Interviewer: The target is a sugar permease from Microbacterium, or possibly one domain of it: MGGAAIAAGAAAEQRLDSSVPPAVLQLRQPVAGRVLALSEVPDAMFTQGTMGPGLAIDPTGDTIVAPAGGTIASVFPTGHAIGLALADGTELLIHVGIDTVDMKGDGFETLVTAGDTVEAGTPLLRFDAEKIRRAGHPAITPVIVLNNEDATIEFA

The starting design is a minibinder of 67 residues: MDFDFEDVKEILEKAKDKDPELYKQFYKVYKKYKSIDEDSEKGRRDKEILEEVLYFLVTLLERRLKQ

This is the structural model for those sequences.
């Protein structure tokens, strides 16, 4: 029992086996685009490691989807960032663009509310990358692991 | 809007032993938040983001205490 029924977090639970601790988070890429190291993000707040390890995406798509099943922990008031508590205990921040809080929600539409349960692929946030870039901001989107400084993300 | 450390102090003290890594992460972000120069537009934007992250981390710590 408990095979595939290992619920939404099953793969992560298997990887948390005490004999082989997980070192790598296997996540669905949350938006189409080119994957970047955090060191390539043009903002020291993300490159200094203050908020944790992760990757970034230079998007070609317009929709952020859930990288794994979990619960929406926070939706930033301006709609440019979302905090997600994954079923395996991982806590993620997905932050669309750089300095995009300055857009005050213009160009962003949140599709979920804090407390919502989501599955991998559930749409979370829609954004207008052209509007972001015309406002003078990179659309580069960090994906940060908040609660495990040793985490490594691999997008599937 | 300013992050109010006094509102969350009790949660942090209770969580220190239950989730030391998340507790440490909170203080790392908080130190950065306190160091930001508010006189620039960039500093104000950064502080706003860090405030949201701090409240998100408090939410995680509260959940940990109830588990």
């Amino acid at each position: 029992m408990g095979g595939a029924a290992i619920a939404a977090g099953a793969a992560a639970e298997q990887r948390l086996d005490s004999s082989v601790p997980p070192a790598v988070l296997q996540l669905r890429q949350p938006v189409a685009g080119r994957v970047l190291a955090l060191s390539e993000v043009p903002d020291a707040m993300f490159t200094q490691g203050t908020m944790g390890p992760g990757l970034a995406i230079d998007p070609t798509g317009d929709t952020i989807v859930a990288p794994a099943g979990g619960t929406i922990a926070s939706v930033f008031p301006t709609g440019h960032a979302i905090g997600l508590a994954l079923a395996d205990g991982t806590e993620l921040l997905i932050h669309v663009g750089i300095d995009t809080v300055d857009m005050k929600g213009d160009g962003f539409e949140t599709l979920v509310t804090a407390g919502d349960t989501v599955e991998a692929g559930t749409p979370l946030l829609r954004f207008d990358a052209e509007k972001i870039r015309r406002a003078g901001h990179p659309a580069i989107t960090p994906v940060i692991v908040l609660n495990n400084e040793d985490a490594t993300i691999e997008f599937a | 809007m300013d992050f109010d450390f006094e509102d969350v102090k009790e949660i942090l003290e209770k969580a220190k032993d239950k989730d030391p890594e998340l507790y440490k992460q909170f203080y790392k972000v908080y130190k950065k938040y306190k160091s930001i120069d508010e006189d620039s537009e960039k500093g104000r934007r950064d502080k706003e983001i860090l405030e949201e992250v701090l409240y998100f981390l408090v939410t995680l710590l509260e959940r940990r205490l109830k588990q």

Where do they meet?

Designer: The binder's third helix runs from the target's D99, V101 and D102, across a largely nonpolar surface including M45, M51, F76 and L146, to E91. Its second helix lies against the target's G49 to M51 loop and near N147 and E149. All structures and binding effects here are computed, and none has been tested experimentally.

Interviewer: Each trial builds on the best design so far, the parent sequence. What happens with E21L/F56L?

Designer: The binder's E21, in helix 2, sits near the like charge of target E149, while its F56, in helix 3, contacts target A73, S74, G83 and L146. The pair is predicted to strengthen binding greatly and is carried forward. The new L21 only grazes target N147, and L56 rests against target F76, G83 and L146. Relief of charge repulsion and a better fit for leucine are both plausible, but their contributions cannot be separated.

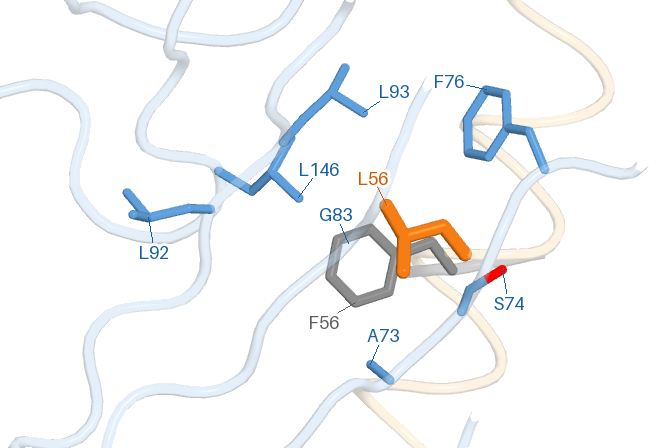
F56L is shown with the old side chain in gray, the new one in orange, and target residues including A73, F76, G83 and L146 in blue. Only one of the repeated predictions is pictured each time, with dashes for its possible hydrogen bonds; the text follows the consensus of the predictions, so the two can differ.

Interviewer: What about V29Y, in helix 2?

Designer: The valine touches target M51. The predicted effect is strongly negative, so valine stays. Tyrosine reaches target L146 and hydrogen-bonds to the backbone of target M51, but the binder's Q25 loses its bonds to the target backbone at T50 and M51, bonding at L146 instead. The large ring probably displaces a well-placed glutamine.

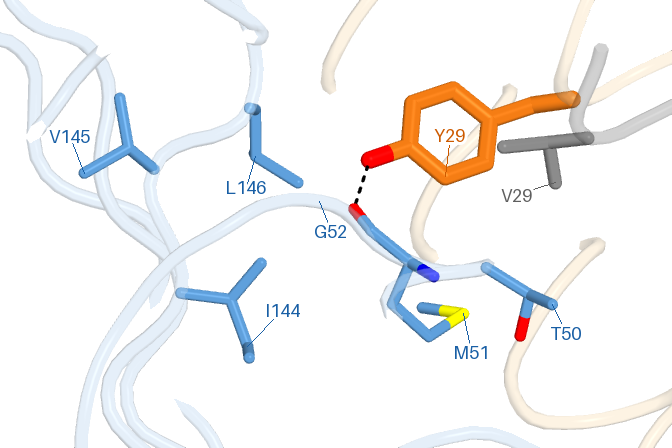
V29Y is shown beside target T50, M51 and L146.

Interviewer: How does R45L/E48I fare?

Designer: In helix 3, the binder's R45 forms salt bridges with target D99 and D102, and both old residues touch target V101. The pair is predicted to stabilize the complex and joins the parent sequence. Leucine still lies against all three target residues, while isoleucine lightly touches V101. Exposed salt bridges may be worth little here, and removing a glutamate near an acidic patch may help, though neither replacement is tested alone.

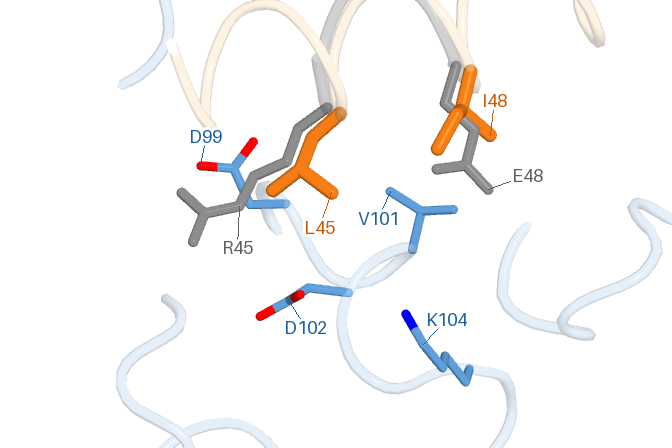
R45L/E48I is shown with target D99, V101 and D102.

Interviewer: And L21Y?

Designer: The leucine has only a faint contact with target N147. Predicted binding is about the same, and the parent sequence stands. Tyrosine brushes target R15, N147 and E149, and the binder's R64 loses a hydrogen bond to the backbone of target G89. Position 21 seems too peripheral for extra bulk to matter.

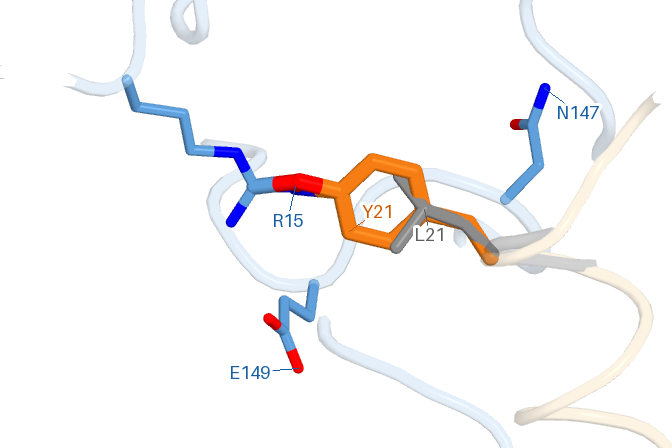
L21Y is shown near target R15, N147 and E149.

Interviewer: What does L45A/I48R do?

Designer: The binder's L45 covers target D99, V101 and D102, and its I48 just reaches V101. This variant is expected to be a much weaker binder and is dropped. Arginine gains a salt bridge to target D102, but alanine scarcely reaches that residue, and contacts with target A73 and A85 disappear farther along the helix. The new charge pair probably cannot make up for the lost packing, though the arginine could carry its own cost.

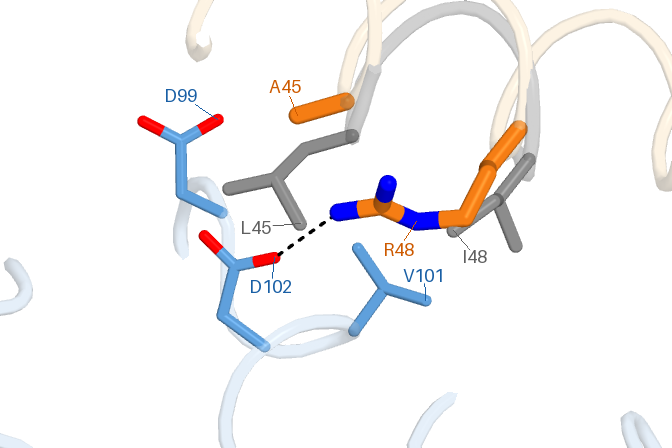
L45A/I48R is shown against target D99, V101 and D102.

Interviewer: What about reversing a charge with R64D?

Designer: Near the end of helix 3, the arginine hydrogen-bonds to the backbone of target G89 and forms a salt bridge with target E91. The predicted effect is roughly neutral, and arginine is retained. Aspartate loses both interactions and puts a negative charge near that glutamate. The contacts do not explain why this is tolerated, although solvent exposure may soften the change.

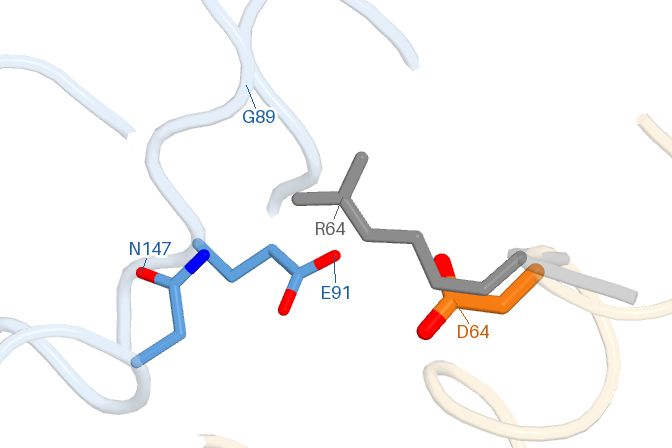
R64D is shown with target G89, E91 and N147.

Interviewer: And K18V, in helix 1?

Designer: The lysine has no lasting contact with the target. Predicted binding is essentially unchanged, so the replacement is not kept. Valine makes no steady contact either, as expected for a position away from the interface.

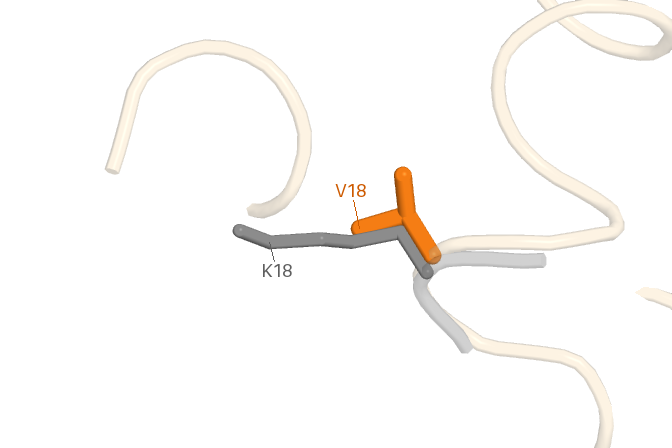
K18V is shown with no target residue close enough to draw.

Interviewer: What comes of T59Q/R64Q?

Designer: The binder's T59, in helix 3, sits against target A73, and its R64 engages target G89 and E91. The pair is predicted to weaken binding and is set aside. The new Q59 only skims target A73 and S74, and Q64 hardly reaches target E91. Since position 64 tolerates aspartate, losing the threonine is the likelier cause.

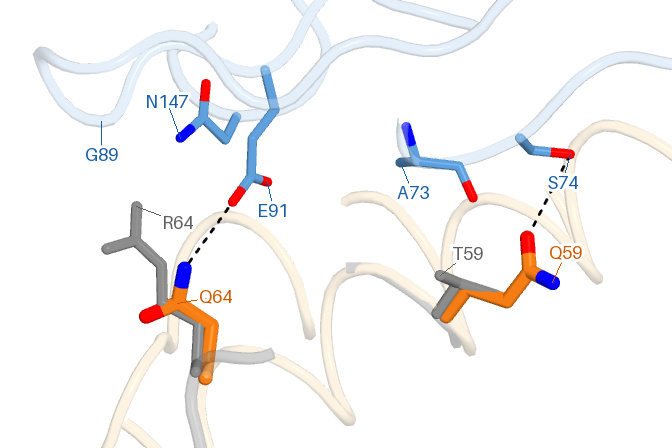
T59Q/R64Q is shown with target A73, S74, G89 and E91.

Interviewer: And T59S alone?

Designer: This changes the same threonine beside target A73. It is predicted to destabilize the complex, so threonine remains. Serine keeps the hydroxyl but lacks the methyl group, and little of the contact survives. That suggests the methyl supplies useful packing.

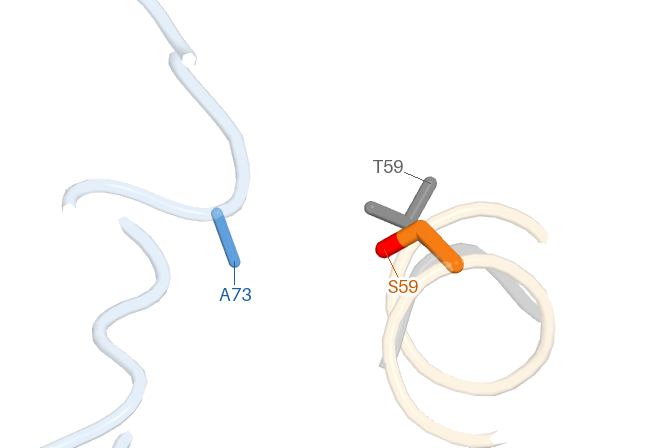
T59S is shown next to target A73.

Interviewer: Back in helix 2, how does K32F do?

Designer: The lysine lies against target T50. The complex is predicted to be about as stable as before, and the parent sequence is unchanged. Phenylalanine keeps that contact and adds target M45, while the binder's R63 loses touch with target A85. The extra nonpolar contact apparently brings no net benefit.

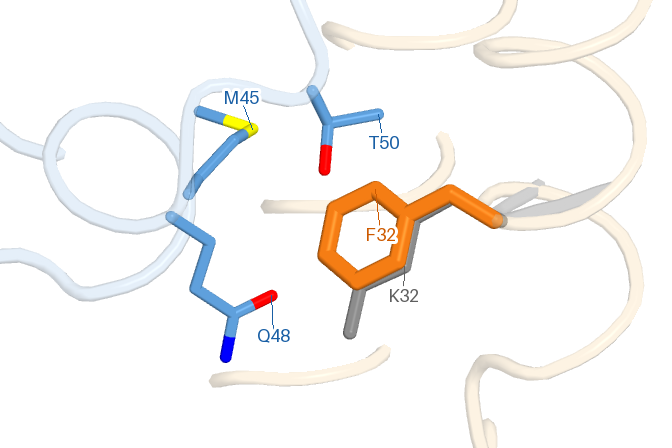
K32F is shown with target M45, Q48 and T50.

Interviewer: What about L22I/V29E, in the same helix?

Designer: The binder's L22 contacts target L146 and N147, and its V29 now lightly touches target T50 and M51. The predicted effect is negative, and neither is kept. Isoleucine preserves the leucine's contacts, and glutamate presses against target M51. The binder's K28 loses its hydrogen bond to the backbone of target G49 and its contact with T50, while binder K32 trades packing against that threonine for a hydrogen bond. As with tyrosine, a larger residue at 29 may disturb its neighbors' hold on the loop, though L22I could contribute.

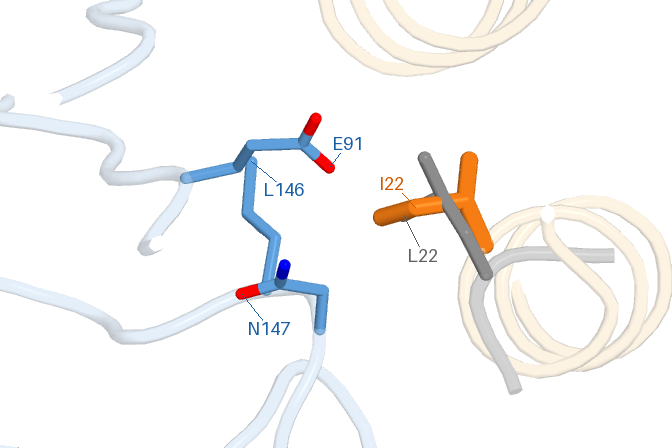
L22I is shown near target E91, L146 and N147.

Interviewer: What happens with I49L?

Designer: In the middle of helix 3, the isoleucine touches target M45, H80, H95 and V101. The replacement is predicted to strengthen binding and enters the parent sequence. Leucine settles against target M45 and F46, and the binder's K32 and I36 also gain contact with that methionine, although its L45 loses target V101. Moving the side chain's branch outward probably suits the nonpolar surface around M45 and F46.

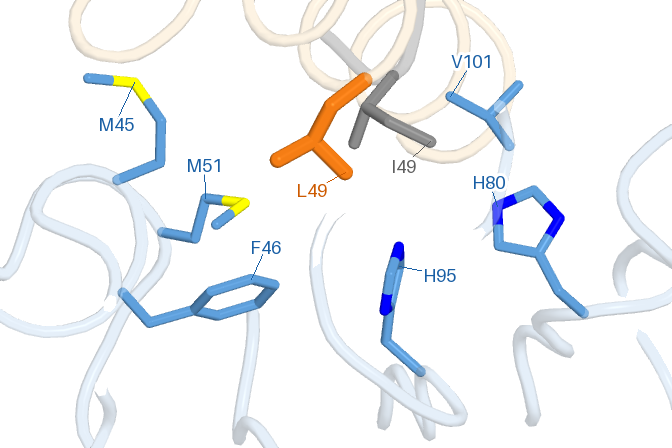
I49L is shown among target M45, F46, H80, H95 and V101.

Interviewer: And L57M/R63F?

Designer: Farther along helix 3, the leucine contacts target L146, and the arginine grazes target T71 and A85. Binding is expected to stay much the same, so the pair is not adopted. Methionine keeps the leucine's contact, and phenylalanine lies across target T71, A73 and A85. Other contacts shift, with binder L50 gaining target M51 and binder I36 losing target M45. Gains and losses may simply balance.

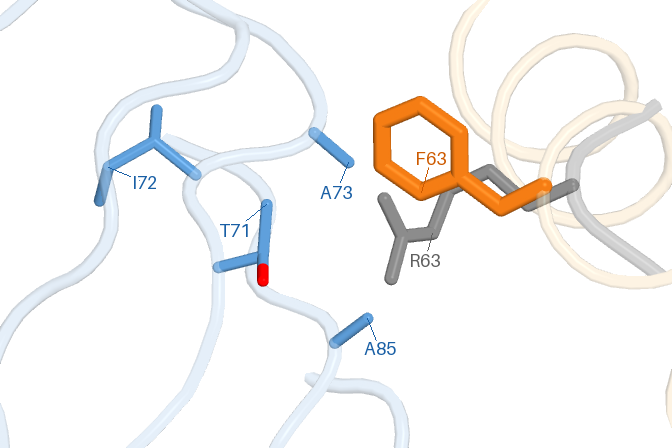
R63F is shown with target T71, A73 and A85.

Interviewer: What does K47T/K66N change?

Designer: Both lysines are in helix 3, and neither touches the target consistently. The predicted effect is negligible, and both stay. The new residues also lack steady contacts, which probably explains the indifference.

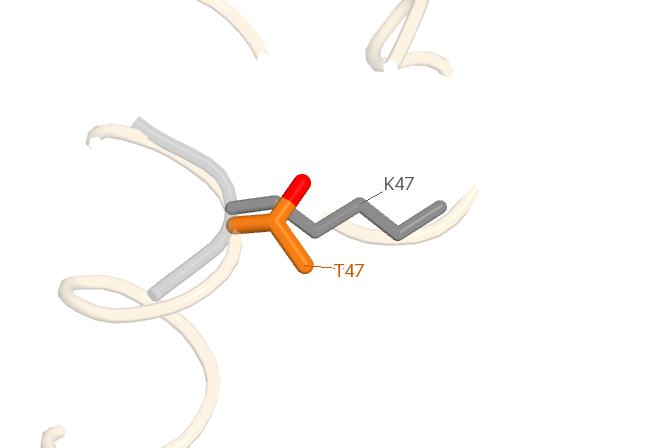
K47T is shown without target residues, as none is near enough.

Interviewer: How about E38P/T59I?

Designer: The binder's E38 is in a loop with no steady target contact, and its T59 meets target A73. Predicted binding holds level, leaving the parent sequence in place. Proline stays clear of the target, and isoleucine preserves the alanine contact. Like threonine, and unlike serine or glutamine, isoleucine branches at its first side-chain carbon, which may be what this position needs.

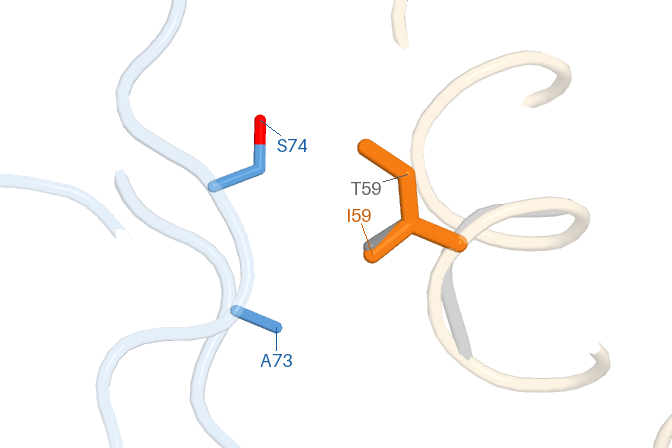
T59I is shown beside target A73 and S74.

Interviewer: What is the result of E52W/L57I?

Designer: In helix 3, the glutamate rests against target F76 and P77, and the leucine against target L146. The variant is expected to bind about equally well and is not carried forward. Tryptophan touches the same residues as glutamate, while isoleucine loses steady contact with the target. Either both changes matter little or they offset each other.

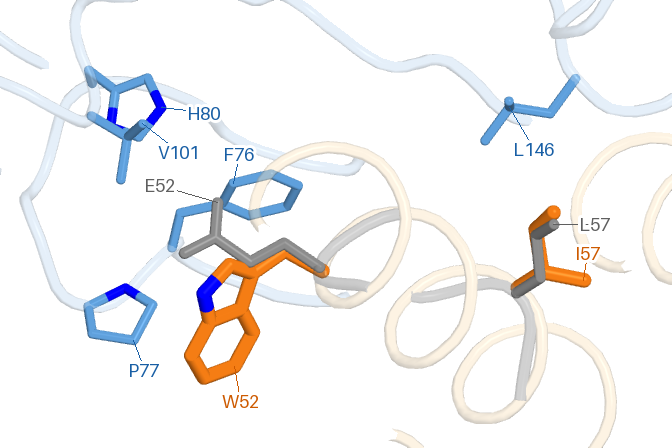
E52W/L57I is shown with target F76, P77 and L146.

Interviewer: And K32T/T59I?

Designer: The binder's K32 now contacts target M45 and T50 and hydrogen-bonds to target Q48, while its T59 touches target A73. Predicted stability hardly moves, so the parent sequence is kept. The new T32 retains both packing contacts without the hydrogen bond, and I59 again meets the alanine. The bond to target Q48 therefore looks dispensable.

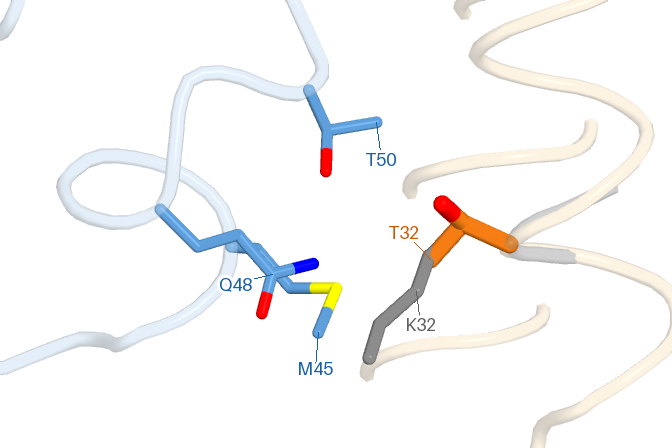
K32T is shown near target M45, Q48 and T50.

Interviewer: Which design comes out best overall?

Designer: It carries E21L/R45L/E48I/I49L/F56L. It is expected to be a much stronger binder than the starting design, and its interface is modeled with confidence. Its sequence is: MDFDFEDVKEILEKAKDKDPLLYKQFYKVYKKYKSIDEDSEKGRLDKILLEEVLYLLVTLLERRLKQ

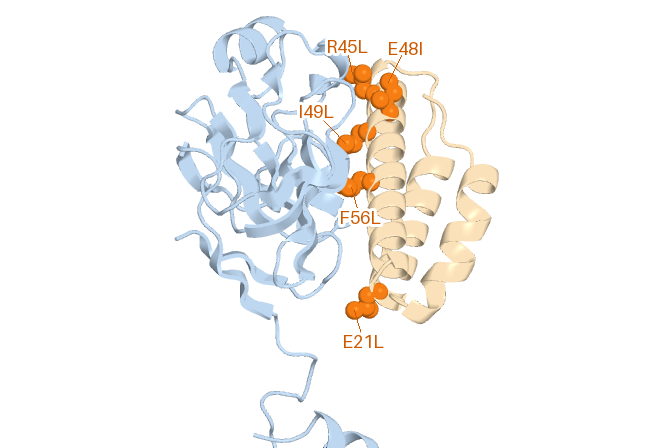
The final complex is shown with the target in pale blue, the binder in pale orange, and side chains that differ from the start as orange spheres.

Interviewer: So what does this target want from a binder?

Designer: The predictions favor a third helix lined with medium-sized nonpolar side chains. Leucine at 49, against target M45 and F46, has the most direct support. Leucine at 56, against target F76 and L146, is favored together with leucine in place of the glutamate at 21. Leucine at 45 and isoleucine at 48, over target D99, V101 and D102, are likewise supported as a pair. Position 59 appears to need a branched residue, threonine or isoleucine, against target A73.

In helix 2, the predictions favor a compact valine at 29, which seems to leave the binder's Q25 and K28 free to hydrogen-bond to the target backbone from G49 to M51. They disfavor tyrosine at 29 and serine at 59, as well as the combinations containing glutamate at 29, glutamine at 59, or alanine at 45 with arginine at 48. Variants with aromatic rings at 21, 32, 52 or 63 bring no clear predicted gain, so a close fit along the central helix appears to count for more than added bulk or extra salt bridges.